Q: The target is FliS, a flagellar secretion chaperone from Bacillota: MTYNNMYQQYQQYRQNSITTASPEELTLMLYNGAIKFINLGKVYIEKKEIEQANSAIKRAQDIIHELNNTLDMSYEISNNLRSIYTFILEKLIDANIKKDVKCLDEALPLIEEIRDTWKEAMKEARKIKYGAL
The starting minibinder is: DKEDLEIRIAIAKLLFPRMYRIFRKFAIGDDEDIEDLYSIIKRFIDNDDAIDEDEEDDVAEMFRKVFPDRIAPILIRLFRLLNKLRKKLKKQ

Predicted structure:
């Protein structure tokens, strides 16, 4: 199955990146992966390529599950992130059931904004911890 | 500890208004209620001060008036987190 091979390749890229990438960079790779598969899902729905749409959307769901499962619940903001990830996952599930681009369009801006927020948050954390580096 | 708290506040101050902006598309309130809530959120973000529990609850009810039941708790939880963290910083 094509999406299963892509997920296994992503997991292998994740393993290889652990030797050269920070945990924060790995999280950004997950966000970018989810965005990629949602955009592919939209294209496949528009072309009426249902099997490919199903594969792409399930891949995005797997990535959101990974983000959810790696949350450290000792941090209060993890509850907030889990609520948002759960909302995104519900939209992805509905999109896959209905083959509905509108559900994907509701999820996509949230993931994109969280990714951009994570990038900015890492910069702010470095400034606070180490000053203006 | 202070650095950790400041980092958490900085993250919440980035996340809360950005999630509000995206979720605004799902608002069910009229334009006046949406604009009133936006003004309150902007003032809350721009001030580095915590608000009391009664005022916090009033703002939470405004979120419930403006947003669907599936979305309002998400935004309220972010709002309450930022307020809670500011209260902790003020006590230090």
């Amino acid at each position: 199955m094509t999406y299963n091979n892509m997920y296994q390749q992503y997991q292998q890229y994740r393993q290889n990146s652990i030797t050269t990438a920070s945990p924060e960079e790995l999280t950004l790779m997950l966000y970018n992966g989810a965005i990629k598969f949602i955009n592919l899902g939209k294209v496949y729905i528009e072309k009426k390529e249902i099997e490919q749409a199903n594969s792409a959307i399930k891949r995005a769901q797997d990535i959101i599950h990974e983000l959810n499962n790696t949350l450290d619940m000792s941090y209060e903001i993890s509850n907030n992130l889990r609520s948002i990830y759960t909302f995104i996952l519900e939209k992805l599930i509905d999109a896959n059931i209905k083959k509905d681009v509108k559900c994907l369009d509701e999820a996509l801006p949230l993931i994109e904004e969280i990714r951009d927020t994570w990038k900015e948050a890492m910069k702010e954390a470095r400034k606070i911890k180490y000053g203006a580096l | 500890d202070k650095e950790d708290l400041e980092i958490r506040i900085a993250i919440a101050k980035l996340l809360f208004p950005r999630m509000y902006r995206i979720f605004r598309k799902f608002a069910i309130g009229d334009d006046e209620d949406i604009e009133d809530l936006y003004s309150i959120i902007k003032r809350f973000i721009d001030n580095d001060d915590a608000i009391d529990e009664d005022e916090e609850d009033d703002v939470a009810e405004m979120f419930r008036k403006v947003f669907p039941d599936r979305i309002a708790p998400i935004l309220i939880r972010l709002f309450r987190l930022l307020n809670k963290l500011r209260k902790k910083l003020k006590k230090q």
How do they fit together?

A: Binder helices 1 and 4 lie against a mostly helical face of FliS. Binder I11, L15, M19, F23 and I74 cover a hydrophobic strip including FliS I77, I84, F87 and L110, flanked by salt bridges. All structures and binding effects here are computed, not measured.

Q: Take I7->L + R8->L + R70->E. I7 touches FliS A125 and I128, R8 touches FliS Y75, and loop residue R70 meets FliS F87 and E90. Is this candidate predicted to bind more strongly?

A: No, more weakly. L7 loses FliS I128, L8 only grazes the target, and E70 trades the salt bridge to FliS E90 for one to FliS K91. Any of these could contribute.

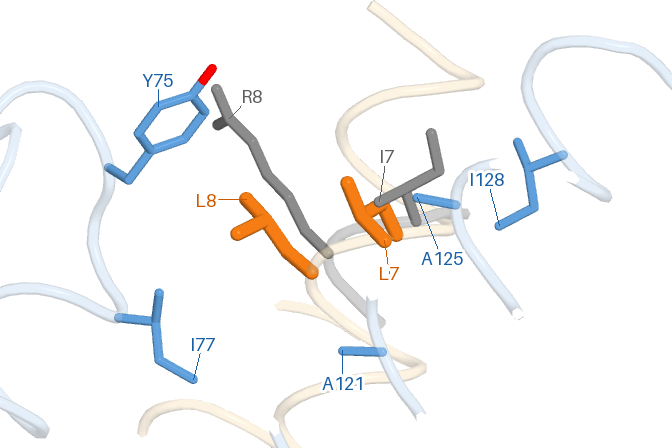
I7->L + R8->L near FliS Y75, A125 and I128, with old side chains gray, new ones orange and target residues blue. Each close-up shows one of several predicted models, with close polar atoms joined by dashes; the description keeps to bonds found in a majority of the models.

Q: Binder R21 pairs with FliS E113, F26 touches FliS E106, and R77 touches FliS N80. True or false: R21->E + F26->H + R77->K weakens predicted binding.

A: True, greatly. K77 hydrogen-bonds to FliS S83, but H26 makes little contact and E21 loses the salt bridge. An acid probably suits this acidic patch poorly.

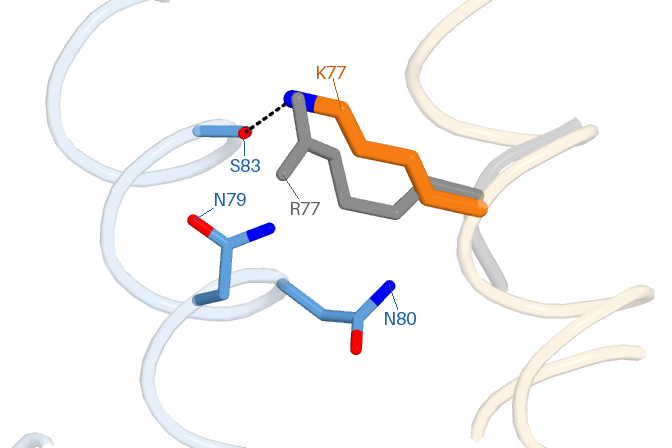
R77->K beside FliS N79, N80 and S83.

Q: Binder I22, F23 and I74 together cover FliS I84, F87, P109, L110 and E113. Would one anticipate poorer binding from I22->E + F23->M + I74->T?

A: Yes, much poorer. E22 puts like charge beside FliS E113, whose bridge to binder R18 disappears. M23 and T74 both lose FliS F87. Repulsion and thinner hydrophobic cover are plausible causes.

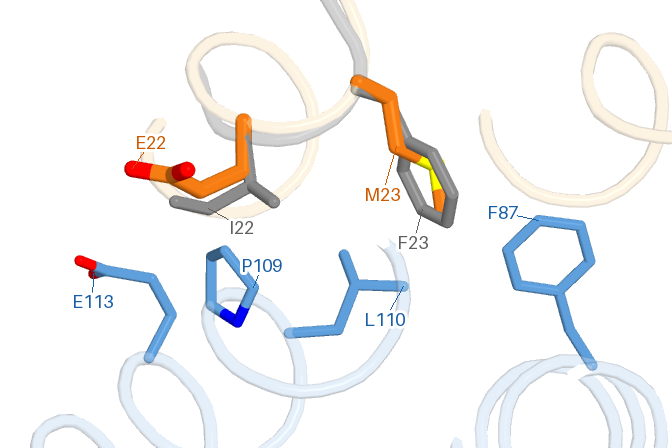
I22->E + F23->M near FliS F87, L110 and E113.

Q: Binder E3 touches FliS K129, I74 rests on FliS I84 and F87, and L78 contacts FliS N80. Does E3->Y + I74->M + L78->V reduce predicted affinity?

A: Yes, sharply. No reliable bound arrangement emerges, so contacts cannot explain the loss.

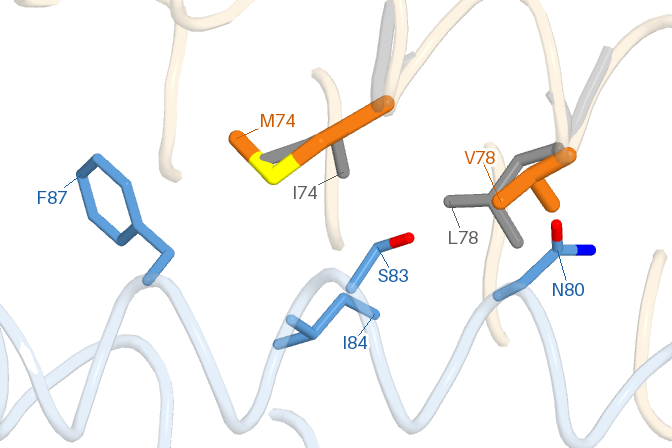
I74->M + L78->V near FliS N80, I84 and F87.

Q: Binder R70 bridges to FliS E90, while R77 and L78 meet FliS N80. Is R70->Q + R77->Q + L78->K likely to harm binding?

A: Yes, severe harm is predicted, and the binder's placement becomes uncertain. Losing the bridge or putting a charge at position 78 might be responsible.

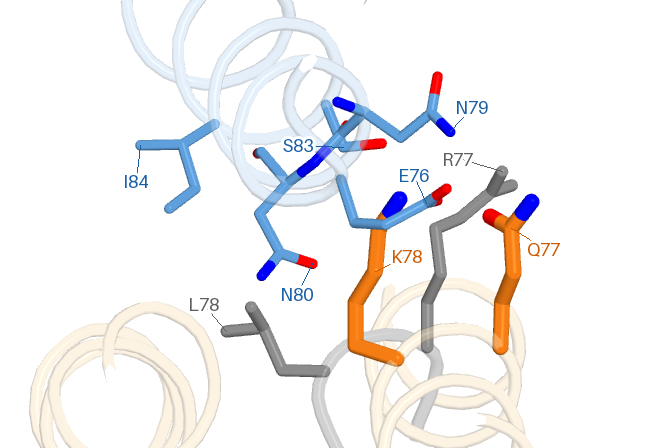
L78->K + R77->Q near FliS N79, N80 and S83.

Q: Along helix 4, R77 and L78 contact FliS N80, and L81 touches FliS E76 and I77. What happens to predicted affinity with R77->Q + L78->I + L81->N?

A: It rises, and this becomes the working design. Q77 hydrogen-bonds to FliS N80 and S83, N81 also bonds to FliS N80, and I78 keeps a packing contact there. Neutral amides, which both donate and accept hydrogen bonds, seem suited to this polar patch. Yet Q77 was also in the previous candidate, so the combination matters.

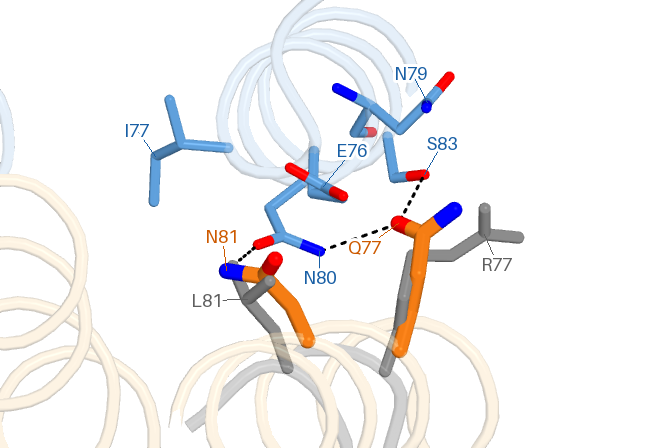
R77->Q + L81->N near FliS E76, N80 and S83.

Q: Binder M19 touches FliS I84, E113 and I114, F23 covers FliS F87 and L110, and K84 pairs with FliS E76. Is M19->R + F23->Q + K84->R predicted to bind more strongly than the working design?

A: No, far more weakly, with no dependable placement. Charged and polar groups are probably costly to bury against the hydrophobic strip.

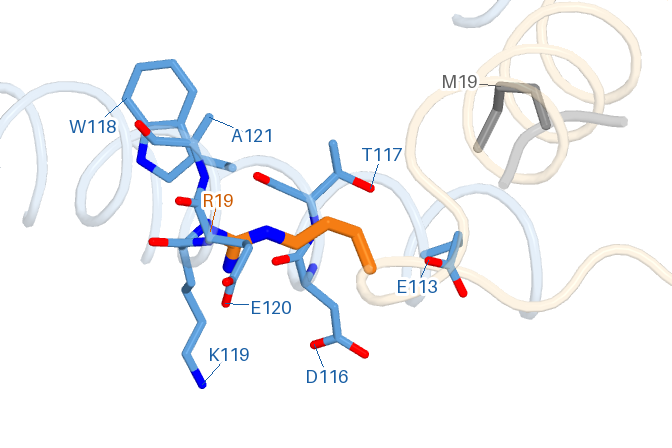
M19->R, laid onto the earlier design's pose, near FliS E113, D116 and T117.

Q: In helix 1, E3 touches FliS K129, I7 meets FliS A125 and I128, and I22 meets FliS P109, L110 and E113. True or false: E3->D + I7->L + I22->A weakens predicted binding.

A: False, it strengthens, and this becomes the working design. D3 touches FliS I128, L7 adds FliS E124, and A22 retains isoleucine's partners. Binder R18 now reaches FliS D116, K25 the backbone of FliS D105, and F26 the ring of FliS F87. Alanine may let the helix settle closer, though no substitution is isolated.

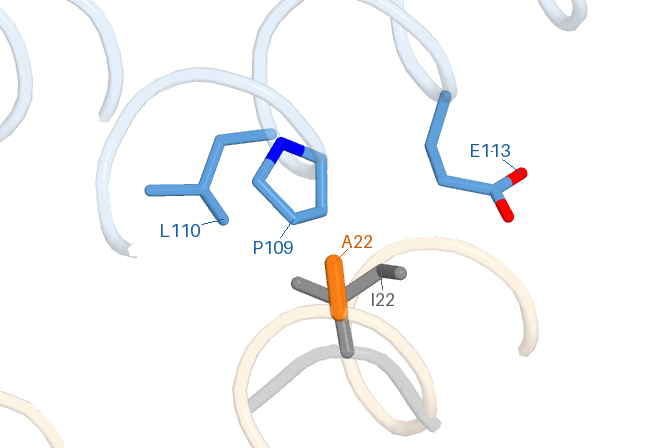
I22->A beside FliS P109, L110 and E113.

Q: Binder D4, D36 and K91 have no lasting target contacts. Would one anticipate poorer binding from D4->E + D36->E + K91->A?

A: No, comparable binding is expected. E4 just brushes FliS Y75 and the others stay clear, which probably explains it. The working design is unchanged.

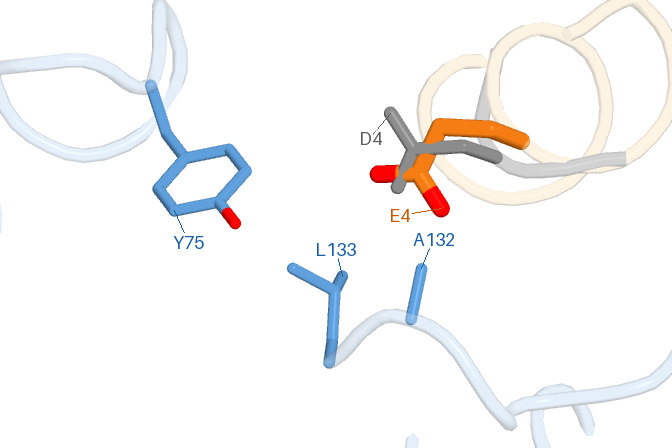
D4->E near FliS Y75, A132 and L133.

Q: Binder D3 touches FliS I128, L7 spans FliS E124, A125 and I128, and R70 bridges to FliS E90. Does D3->H + L7->I + R70->M reduce predicted affinity?

A: Yes. H3 makes only faint contact, I7 loses FliS E124, and uncharged M70 keeps FliS F87 but cannot form the bridge. The cost may be shared.

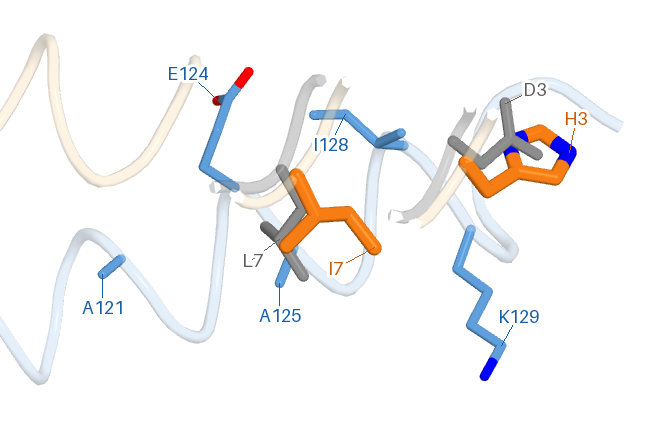
L7->I + D3->H near FliS E124, A125 and I128.

Q: Binder L14 touches FliS E120, R18 pairs with FliS E113, and L85 skims FliS E76. Is L14->A + R18->F + L85->I likely to be harmful?

A: Yes, very harmful to predicted binding, leaving no trustworthy complex. Phenylalanine cannot replace arginine's charge among these acids, and alanine offers less packing, so both are suspects.

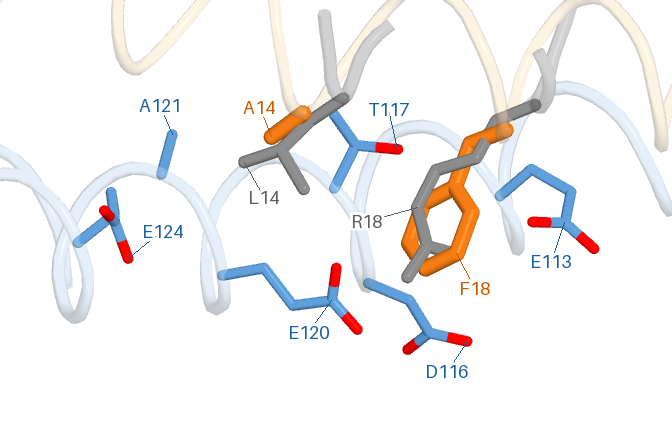
R18->F + L14->A near FliS E113, D116 and E120.

Q: Binder A10 grazes FliS E124 and I128, M19 reaches FliS I84, E113 and I114, and R70 pairs with FliS E90. What happens to predicted affinity with A10->D + M19->L + R70->M?

A: It falls steeply. D10 brings like charge near FliS E124, L19 keeps only FliS I84, and position 70 loses its bridge. Branched leucine may lack methionine's flexible reach.

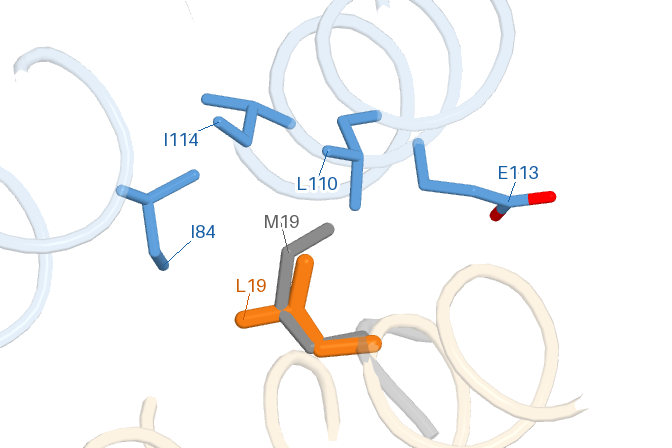
M19->L near FliS I84, E113 and I114.

Q: Binder F23 covers FliS F87 and L110, I78 touches FliS N80, and K88 pairs with FliS E76. Is F23->E + I78->N + K88->H a stronger binder in the predictions?

A: No, a much weaker one, without a well-defined position. Burying glutamate on the hydrophobic strip is one likely cost.

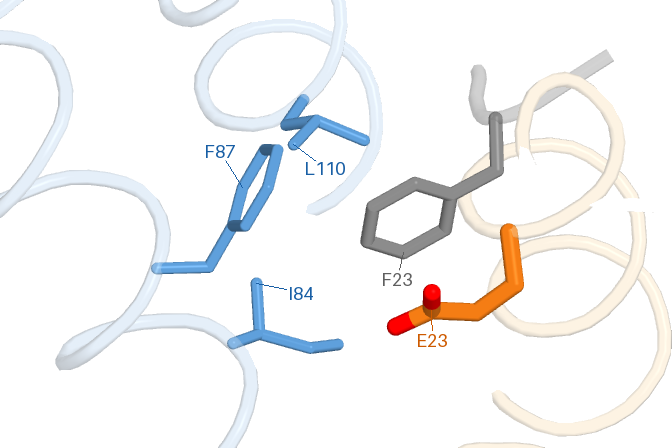
F23->E near FliS I84, F87 and L110.

Q: Binder L7 spans FliS E124, A125 and I128, L14 touches FliS E120, and L85 skims FliS E76. True or false: L7->Y + L14->W + L85->R weakens predicted binding.

A: True, greatly. The large rings might crowd helix 1 off the target, but the modelled complex is too uncertain to say.

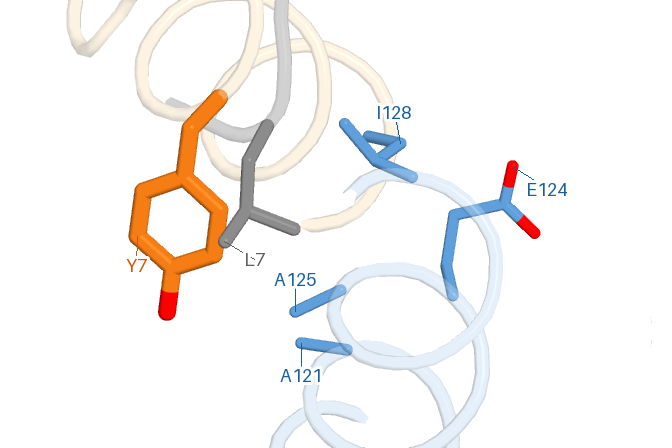
L7->Y near FliS E124, A125 and I128.

Q: With L7 on that same patch, F23 on FliS F87 and L110, and R70 paired with FliS E90, would one anticipate poorer binding from L7->F + F23->W + R70->I?

A: Yes, weaker binding is expected. W23 adds FliS I84, but F7 loses FliS E124, I70 lacks the bridge, and binder F26 leaves FliS F87. Extra bulk apparently does not offset these losses.

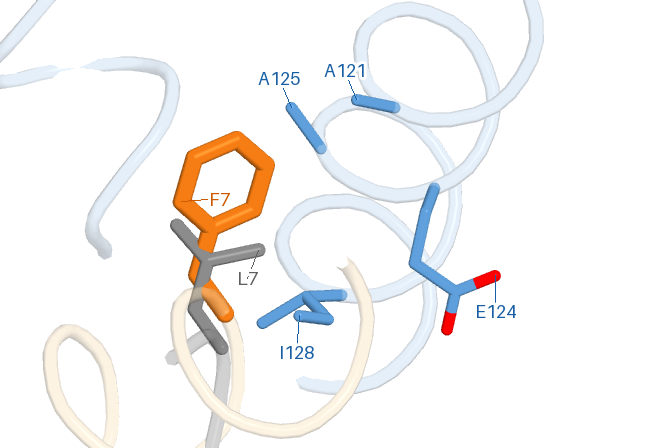
L7->F near FliS E124, A125 and I128.

Q: Binder F26 touches FliS F87 and E106, L7 reaches FliS E124, and R70 pairs with FliS E90. Does L7->I + F26->I + R70->Y reduce predicted affinity?

A: Yes, sharply. I7 loses FliS E124, I26 loses FliS F87, and Y70 stays on that ring without the salt bridge. All three may contribute.

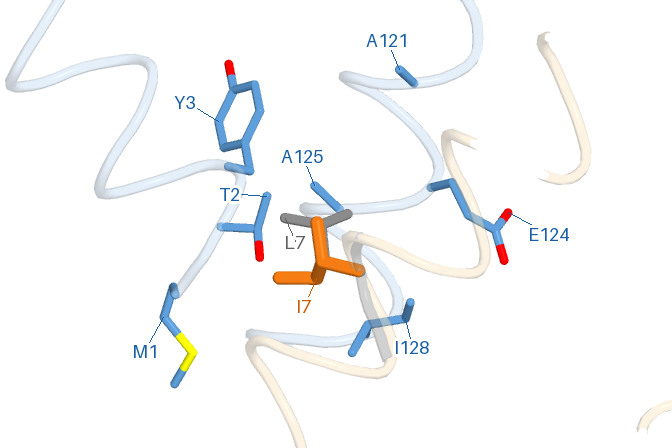
L7->I near FliS E124, A125 and I128.

Q: Binder R8 touches FliS Y75 and pairs with FliS E76, F26 meets FliS F87 and E106, and L85 skims FliS E76. Is R8->K + F26->I + L85->A likely to be harmful?

A: Yes, a large loss is predicted. K8 drops the bridge and A85 loses contact, but binder K84 picks up FliS E76 and I26 keeps both partners. The contacts only partly explain so large a fall.

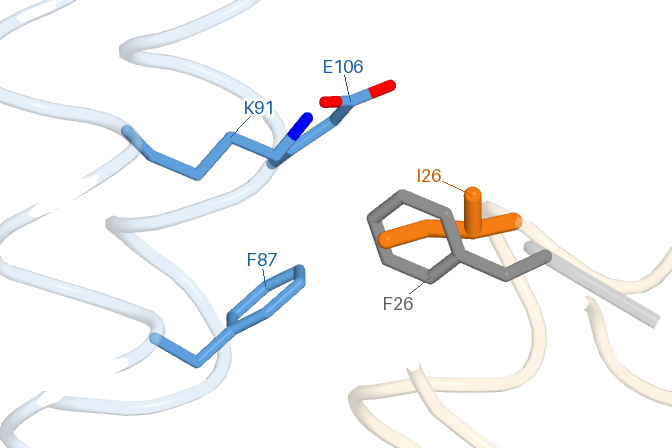
F26->I near FliS F87, K91 and E106.

Q: Which design is best overall?

A: The one carrying E3->D + I7->L + I22->A + R77->Q + L78->I + L81->N, predicted to bind far better than the start, with a confidently modelled interface: DKDDLELRIAIAKLLFPRMYRAFRKFAIGDDEDIEDLYSIIKRFIDNDDAIDEDEEDDVAEMFRKVFPDRIAPILIQIFRNLNKLRKKLKKQ

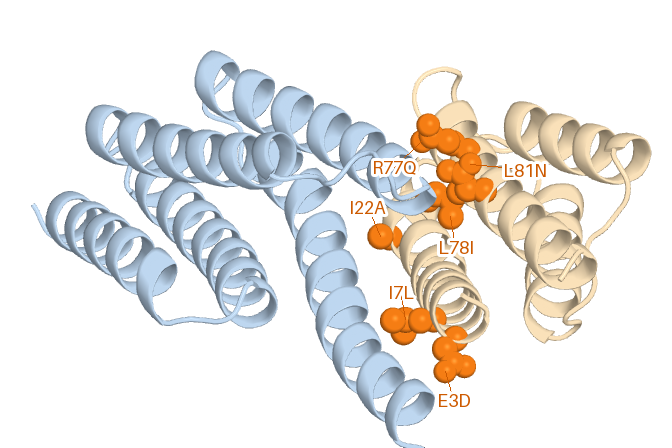
The whole complex, with FliS pale blue, the binder pale orange and side chains that differ from the start as orange spheres.

Q: What does FliS want from a binder?

A: The predictions favor hydrophobic cover of the central strip by binder I11, L15, M19, F23, F26, I71 and I74, with a small residue at 22 and leucine at 7. They favor positive charges around it: binder R18 and R21 for FliS E113, R70 for FliS E90, and R8 and K88 for FliS E76. Near FliS N80 and S83, they favor amides at binder 77 and 81, with isoleucine at 78.

They disfavor acids at binder 10, 21 and 22, polar replacements at 19, 23 and 74, large rings at 7 and 14, and giving up R70 or F26. Because substitutions always come in groups, each preference for a single position remains an inference.